# Mutating a nanobody against 8-oxo-dGTP diphosphatase

The target is 8-oxo-dGTP diphosphatase from the Parcubacteria group: MKIIYCADIIAHWNGLPNAFVVVERLGSVKGLAFPGGKQEDGELLSATAVRELAEETGLAFAPLGVLGTYAVDGRDPRGHYISTTFIGNASGTIRNEAGKTCTVILSKDLIIARKDEFVFDHFKMFTDYLARGGFHGSHQEGPQAAGLV

The starting nanobody, numbered sequentially along its chain: QVQLQESGGGLVQPGGSLRLSCAASGFTLSNYIMGWFRQAPGKEREFVAASNQSRGSTNYADSVKGRFTISTDNAKNTVYLQMNSLNSGDTAVYYCAAFDLNRRGNPGYPDPTYWGQGTQVTVSS

This is the structural model for those sequences.
């Protein structure tokens, strides 16, 4: 059994507490997902997160913490994937990969309303993020709570 | 111009039923995810139910599954929330929401969301 390590990213768009970077996957596992991808040889997982966000969305990622590790059997239909999920901020100009992904900025409420469109265990990641109190624990939903930049 | 108007709230006994309506204008329901949210005093607004016609799906908060049913009438451009077996935990202002699927805005902005003014539901013995 081959284990594949990946990084996934829950990022606030430009530091706004109610704006999350989400991708619509057009490839092998279609649906909504948080950005992410496989670790490359010799790469730290934090570097994977920065690289994958930039490749999929054109955005620069400033990681501020780790939500956790997701290794539940069957979480990815393609194989045995273990994800480390990073939390942080994304900034810059959105640039989609033609024919592969489409970046959308979703509010908390819209993510919840569209929960069954999310693939993998990414909606569970999001509910875990919310249960932890979001960004910086007690800094949940407003500019003041998130330390607005 | 998108407008949402809720109606059908009121006072009801525990175990009772209410049907909320949300009349929409300025858009075609099939291009939107329609939802119901609620806010009790001193609490954050919480998700209740959503309908996504383009996928043929509905979603519910765990606390209301089996008791509440969201539905739509495209001819009347109206969304409903049938609420059965009400209890005191359901007391809140209920809001209709519409989430635009067209992505007409700049990709660098949050998705457009439209809210009604709310209708009060009070469950008391």
């Amino acid at each position: 059994m081959k284990i594949i390590y990946c990084a996934d990213i829950i990022a606030h768009w430009n530091g706004l507490p109610n704006a999350f970077v989400v991708v619509e996957r057009l490839g092998s596992v279609k649906g909504l997902a948080f950005p992410g991808g496989k670790q490359e040889d010799g790469e730290l997982l934090s570097a994977t997160a920065v690289r994958e966000l930039a490749e999929e969305t054109g955005l620069a990622f400033a990681p501020l913490g780790v939500l956790g590790t997701y290794a539940v059997d069957g979480r990815d239909p393609r194989g045995h994937y273990i994800s480390t999920t990073f939390i942080g901020n994304a900034s810059g100009t959105i640039r989609n990969e033609a024919g592969k992904t489409c970046t959308v900025i979703l509010s908390k409420d819209l993510i919840i309303a569209r929960k069954d469109e999310f693939v993998f265990d990414h909606f569970k990641m999001f509910t875990d993020y919310l249960a932890r109190g979001g960004f910086h624990g007690s800094h949940q939903e407003g500019p003041q709570a998130a330390g607005l930049v | 111009q998108v407008q949402l108007q809720e109606s059908g709230g009121g006072l009801v006994q525990p175990g009772g039923s209410l049907r909320l309506s949300c009349a929409a204008s300025g858009f075609t329901l099939s291009n939107y995810i329609m939802g119901w949210f609620r806010q009790a005093p001193g609490k954050e607004r919480e998700f209740v139910a959503a309908s996504n016609q383009s996928r043929g799906s509905t979603n519910y908060a765990d606390s209301v599954k089996g008791r509440f049913t969201i539905s739509t009438d495209n001819a009347k451009n109206t969304v409903y929330l049938q609420m059965n077996s009400l209890n005191s935990g359901d007391t809140a202002v209920y809001y209709c929401a519409a989430f635009d699927l067209n992505r007409r805005g700049n990709p660098g902005y949050p998705d457009p969301t439209y809210w009604g003014q709310g209708t009060q539901v009070t469950v008391s013995s």

Nothing here is measured in a lab: the structures and the effect of every mutation are computed predictions.

## Round 1: I33V, R103Y, G105L

Due to I33V, R103Y and G105L, the predicted interaction is undermined. These mutations shorten a hydrophobic side chain in CDR1 and, in CDR3, replace a positive charge with an aromatic ring and a flexible glycine with leucine. Neither the start nor the variant can be placed reliably on the target, so there are no contacts to explain the loss. The start remains the baseline.

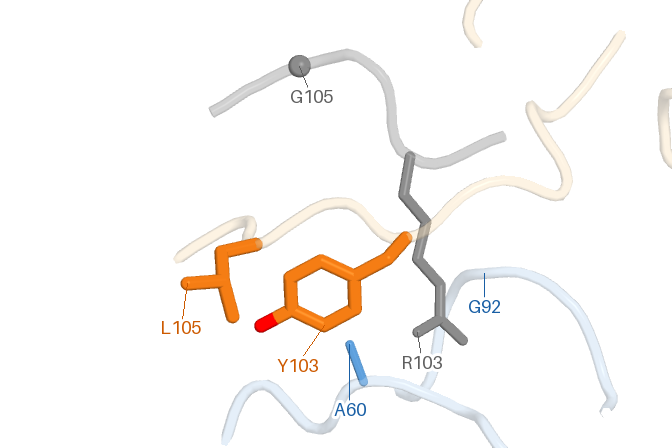
R103Y and G105L near target Ala60 and Gly92, with the old binder laid onto the new pose, old side chains in gray, new ones in orange and target residues in blue. The close-ups each come from a single predicted structure, whose polar contacts are dashed; only those that persist from model to model count as bonds in the text.

## Round 2: I33L

I33L, applied to this nanobody, yields a tighter predicted binder of the target. Where there was no dependable docking, CDR1 Leu33 now rests against Ala113 and Arg114 in a helical stretch of the target. Leucine is the same size as isoleucine but branches farther from the backbone, so the benefit probably comes from shape. I33L enters the baseline.

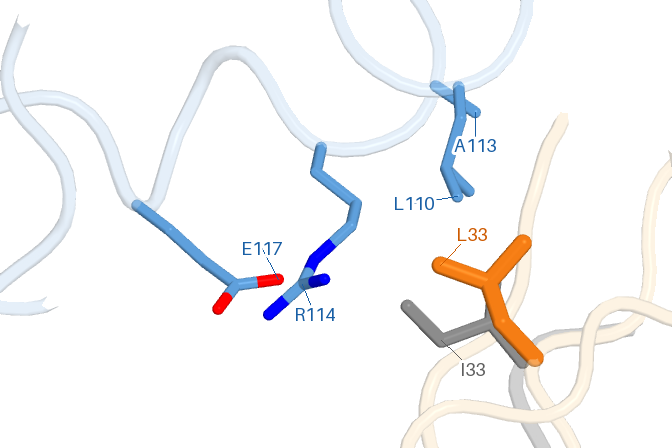
I33L beside target Leu110, Ala113, Arg114 and Glu117.

## Round 3: R104Y

Set against the baseline, the R104Y variant is predicted to bind more weakly. In the baseline, CDR3 Arg104 forms a salt bridge with target Glu24 and lies against target Cys102 and Val104. With tyrosine there, the binding mode becomes uncertain. A neutral ring cannot replace the charge pair, which may account for the loss, and Arg104 stays.

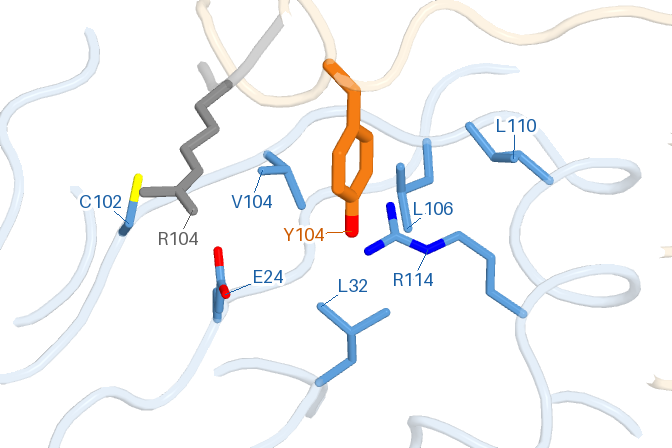
R104Y laid onto the earlier pose, with target residues including Glu24, Cys102 and Val104.

## Round 4: N59S, D111S

For the N59S and D111S variant, predicted affinity rises relative to the baseline. In CDR2, Asn59 hydrogen-bonds to target Asp116 and the backbone of target Ala113, and packs against target Lys115 and Asp116. The smaller Ser59 keeps just the hydrogen bond to Asp116. In CDR3, Asp111 has no consistent partner, whereas Ser111 grazes target Ile105.

The nanobody also shifts. Its Tyr109 meets target Trp13, its Leu101 leaves target Arg114, and its Arg55 pairs with target Glu24 while coming close to the positive Arg114. The gain could reflect this new seating or the removal of an unpaired charge. Neither mutation is tested alone, and both are carried forward.

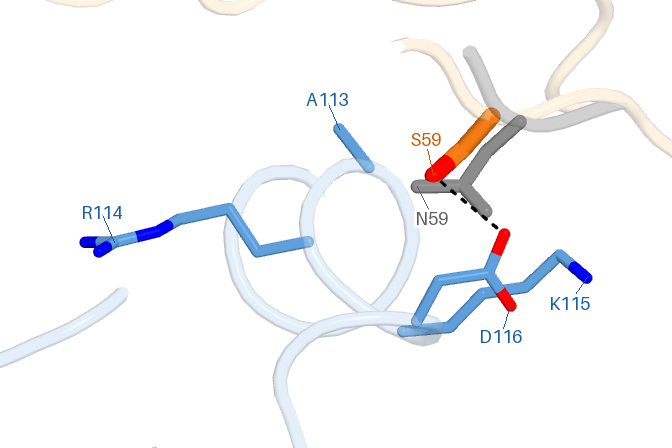
N59S beside target Ala113, Arg114, Lys115 and Asp116.

## Round 5: P110I

The P110I variant is compared with the baseline, and its predicted binding is judged far better. CDR3 Pro110 contacts only target Ile105, while Ile110 reaches both Ile105 and Trp13. Nearby, binder Tyr109 gives up its packing against that tryptophan, and binder Pro107 settles onto target Ile94.

These three target residues present a hydrophobic surface on the strands. Isoleucine plausibly covers it better, and releasing proline's backbone constraint may help the loop adjust. P110I joins the baseline.

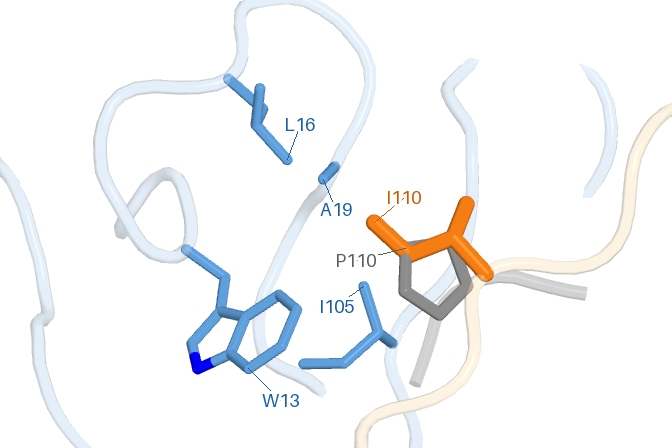
P110I among target Trp13, Leu16, Ala19 and Ile105.

## Round 6: S59K, G108V

Due to S59K and G108V, the modelled interaction is severely undermined. In the baseline, CDR2 Ser59 sits against target Asp116, and CDR3 Gly108 skims target Trp13 and Ile94. Lysine near an aspartate and valine near a hydrophobic patch both look reasonable, yet the variant has no well-defined placement. Lysine may be too long for its site, or valine may strain the loop, and the two effects cannot be separated here. Neither mutation is kept.

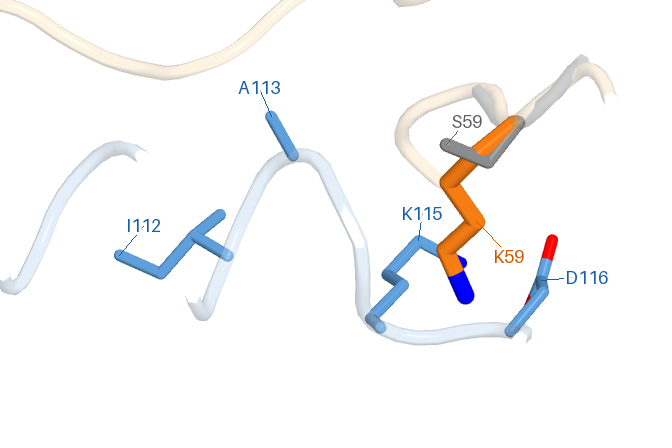
S59K laid onto the earlier pose, near target Ile112, Ala113, Lys115 and Asp116.

## Round 7: R55N, G108A, T113E

R55N, G108A and T113E, applied together, yield a binder expected to hold the target more tightly. CDR2 Arg55 makes salt bridges with target Glu24 and Glu117, but lies close to the like charge of target Arg114. Asn55 trades all of this for a hydrogen bond to Glu117.

In CDR3, Ala108 turns glycine's glancing contact with target Trp13 into proper packing. Binder Glu113 hydrogen-bonds to target Ser107, which threonine only brushes, although it brings a negative charge near target Asp109. Binder Leu33 also picks up packing against target Leu110 and Ala113. Relieved repulsion, better packing and the new hydrogen bonds could each contribute, and all three mutations pass into the baseline.

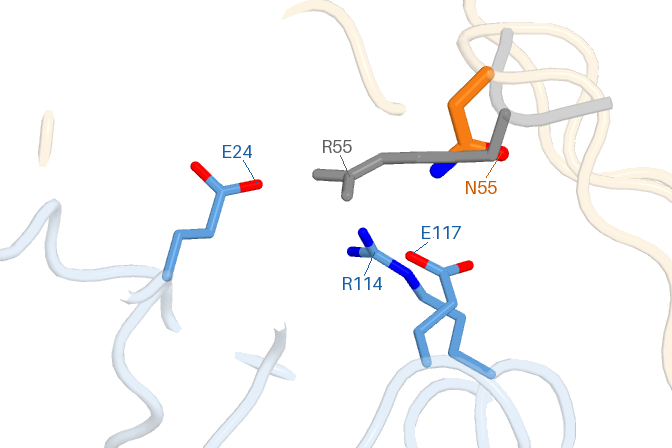
R55N beside target Glu24, Arg114 and Glu117.

## Round 8: A108I

Side by side, the A108I variant and the baseline are predicted to bind about equally well. CDR3 Ile108 keeps alanine's contact with target Trp13 and adds target Ile94. However, binder Pro107 loses that same Ile94, and binder Arg103 comes off target Val104. The larger side chain appears to redistribute the packing with no net benefit, so Ala108 stays.

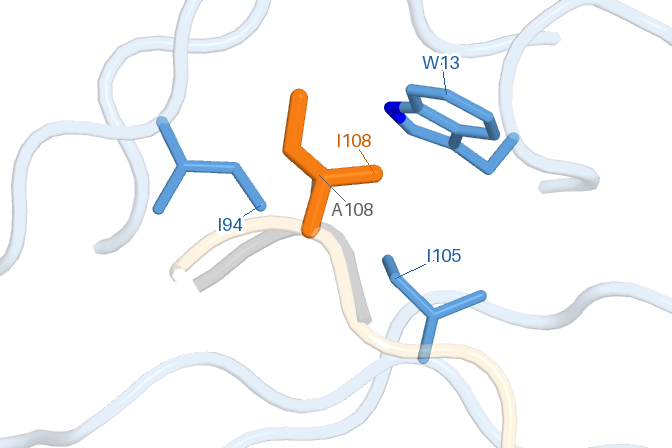
A108I beside target Trp13, Ile94 and Ile105.

## Round 9: A108R, S111P

For the A108R and S111P variant, computed affinity falls sharply relative to the baseline. In CDR3, Arg108 still lies against target Trp13, while Pro111 loses serine's faint contact with target Leu110. The larger changes come in CDR2 as the nanobody shifts: its Ala50 leaves target Ala113, and its Asn52 and Asn55 both lose their hydrogen bonds to target Glu117. A charge on the hydrophobic patch or a stiffened loop could each disturb the seating. Both mutations are dropped.

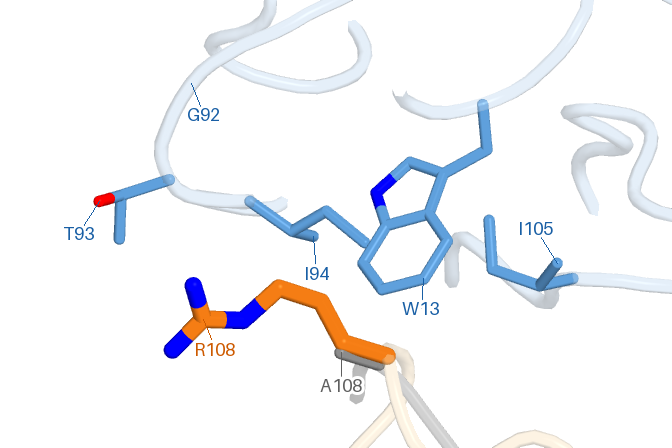
A108R with target Trp13, Gly92, Thr93, Ile94 and Ile105.

## Round 10: S57D

Assessed against the baseline, the S57D variant is judged far worse in predicted binding. CDR2 Ser57 rests against target Glu117, and with aspartate in its place the nanobody no longer docks convincingly. Repulsion between neighbouring carboxylates is the likely reason. Ser57 is retained.

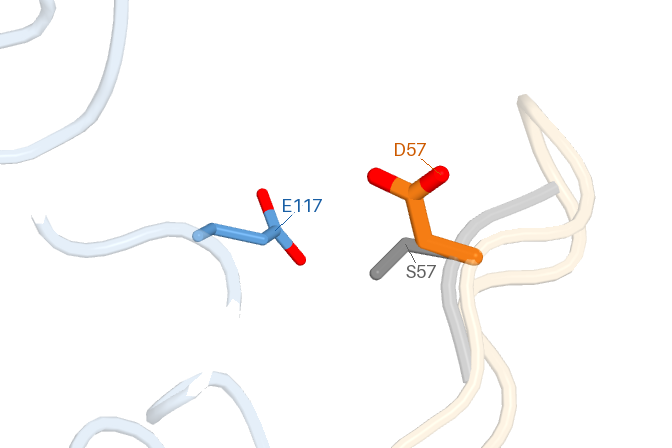
S57D laid onto the earlier pose, next to target Glu117.

## Round 11: I110L

Due to I110L, the predicted interaction is greatly weakened. CDR3 Ile110 spans target Trp13 and Ile105, whereas the leucine variant cannot be positioned with confidence. Size and hydrophobicity hardly change, which suggests that branching matters, either for the fit or for the loop's conformation. The same swap that helps at binder position 33 is costly here, and Ile110 stays.

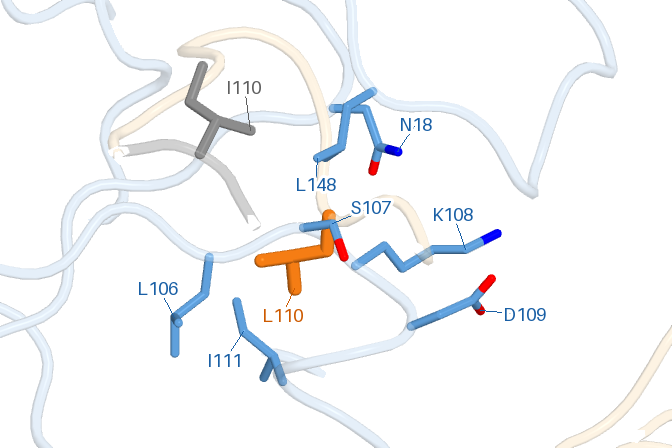
I110L laid onto the earlier pose, with target residues including Asn18, Leu106, Ser107 and Asp109.

## Round 12: N52Y, P112A

N52Y and P112A, applied to the baseline, yield a far looser predicted binder. CDR2 Asn52 hydrogen-bonds to target Glu117, while CDR3 Pro112 has no lasting contact with the target. The variant finds no reliable binding mode. Tyrosine may be too bulky to preserve the hydrogen bond, but the proline could also matter by shaping its loop. Neither mutation is adopted.

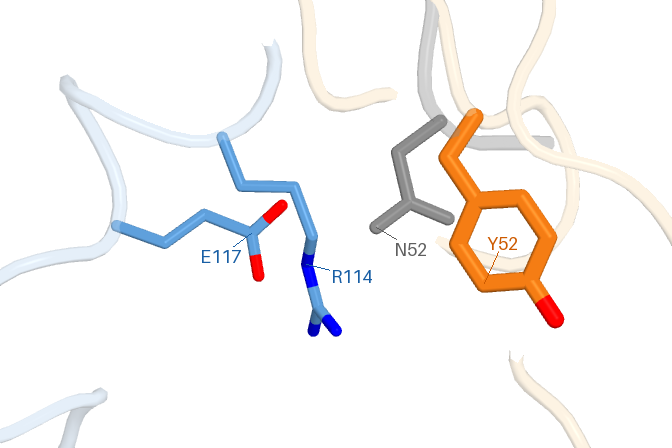
N52Y laid onto the earlier pose, near target Arg114 and Glu117.

## Round 13: L33K

Compared with the baseline, the L33K variant is expected to bind far more weakly. CDR1 Leu33 nestles against target Leu110, Ala113 and Arg114, and with lysine the docking becomes uncertain. Lysine would put a positive charge into a largely nonpolar contact beside an arginine, which probably explains the penalty. Leu33 remains.

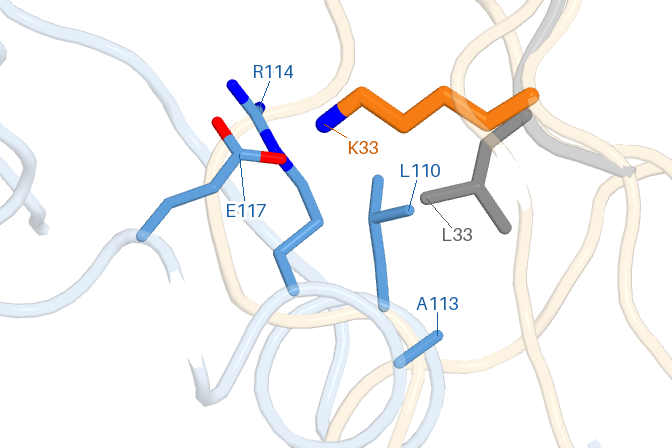
L33K laid onto the earlier pose, beside target Leu110, Ala113, Arg114 and Glu117.

## Round 14: N52D, S111N, E113D

For the N52D, S111N and E113D variant, predicted affinity falls far below that of the baseline. The nanobody takes up a different pose. Its CDR2 residue 52 loses the hydrogen bond to target Glu117 and only grazes target Asn18. In CDR3, residue 111 exchanges a light touch on target Leu110 for equally light ones on target Ile94, Thr103, Val104 and Ile105. Binder Asp113 has no steady partner, so the bond to target Ser107 is gone.

Binder Asp52 may be repelled by Glu117, and Asp113 may be too short to reach Ser107, but no single cause is isolated. The baseline is unchanged.

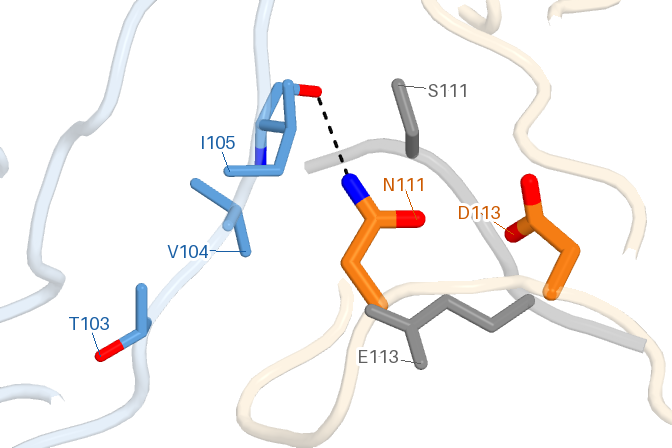
S111N and E113D with the old binder laid onto the new pose, near target Thr103, Val104 and Ile105.

## Round 15: S57G, F99S, Y109K

The S57G, F99S and Y109K variant is weighed against the baseline, and its modelled binding is judged far worse. In the baseline, CDR2 Ser57 meets target Glu117, CDR3 Phe99 covers target Asp109 and Leu110, and CDR3 Tyr109 just reaches target Ile105. The variant has no trustworthy placement. Losing the phenylalanine's packing is a plausible cause, though a more flexible CDR2 or a lysine near the hydrophobic patch could also contribute. None of the three is kept.

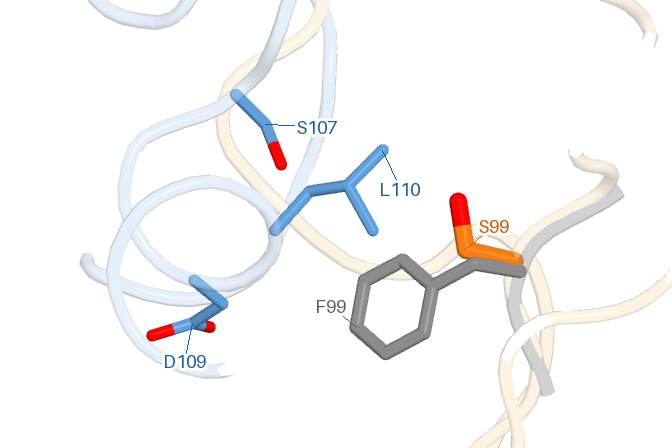
F99S laid onto the earlier pose, beside target Ser107, Asp109 and Leu110.

## The best design

The best design is the baseline from round 7, carrying I33L, R55N, N59S, G108A, P110I, D111S and T113E. It has a confidently modelled interface and is predicted to bind far better than the start.

Its sequence: QVQLQESGGGLVQPGGSLRLSCAASGFTLSNYLMGWFRQAPGKEREFVAASNQSNGSTSYADSVKGRFTISTDNAKNTVYLQMNSLNSGDTAVYYCAAFDLNRRGNPAYISPEYWGQGTQVTVSS

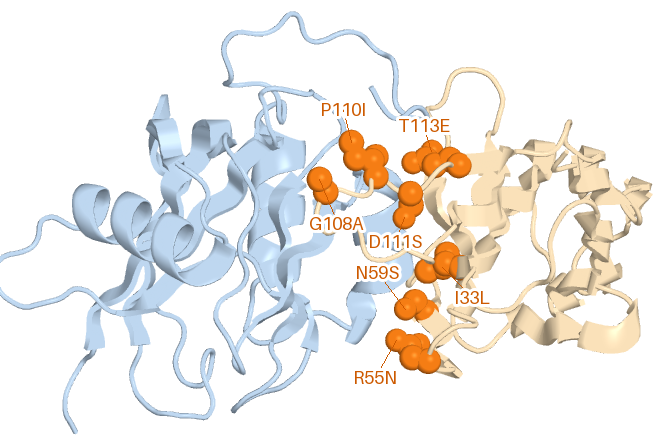
The whole final complex, with the target in pale blue, the binder in pale orange and side chains that differ from the start as orange spheres.

## What this target wants from a binder

The predictions favor precisely shaped hydrophobic side chains on two surfaces. On the target's helical face around Leu110, Ile112 and Ala113, they favor leucine at binder position 33, accompanied by binder Phe47, Ala50, Phe99 and Leu101. On the strand surface of target Trp13, Ile94 and Ile105, they favor isoleucine at binder position 110, with Pro107 and Ala108 alongside. Positions 33 and 110 have the clearest support from single mutations, while enlarging Ala108 to isoleucine brings no gain.

At the target's acidic Asp116 and Glu117, the predictions favor small, neutral polar partners: Asn52, Asn55, Ser57 and Ser59 in CDR2. Elsewhere, binder Glu113 hydrogen-bonds to target Ser107, and binder Arg103 to the backbone of target Thr103. The framework also takes part, though no mutation tests it. Its Phe37 packs against target Asp109, its Arg45 forms a salt bridge with that aspartate, and its Tyr60 makes a backbone hydrogen bond to target Lys115.

The clearest things to avoid are an acid at binder position 57, lysine at 33 and leucine at 110. Tyrosine in place of binder Arg104 is also unfavorable in the earlier pose where it is tested. Tyrosine or aspartate at 52, lysine at 59, serine at 99 and arginine at 108 are suspect, but appear only alongside other mutations. Overall, the predictions favor a close nonpolar fit on both hydrophobic surfaces, with compact, uncharged hydrogen-bonding groups facing Asp116 and Glu117.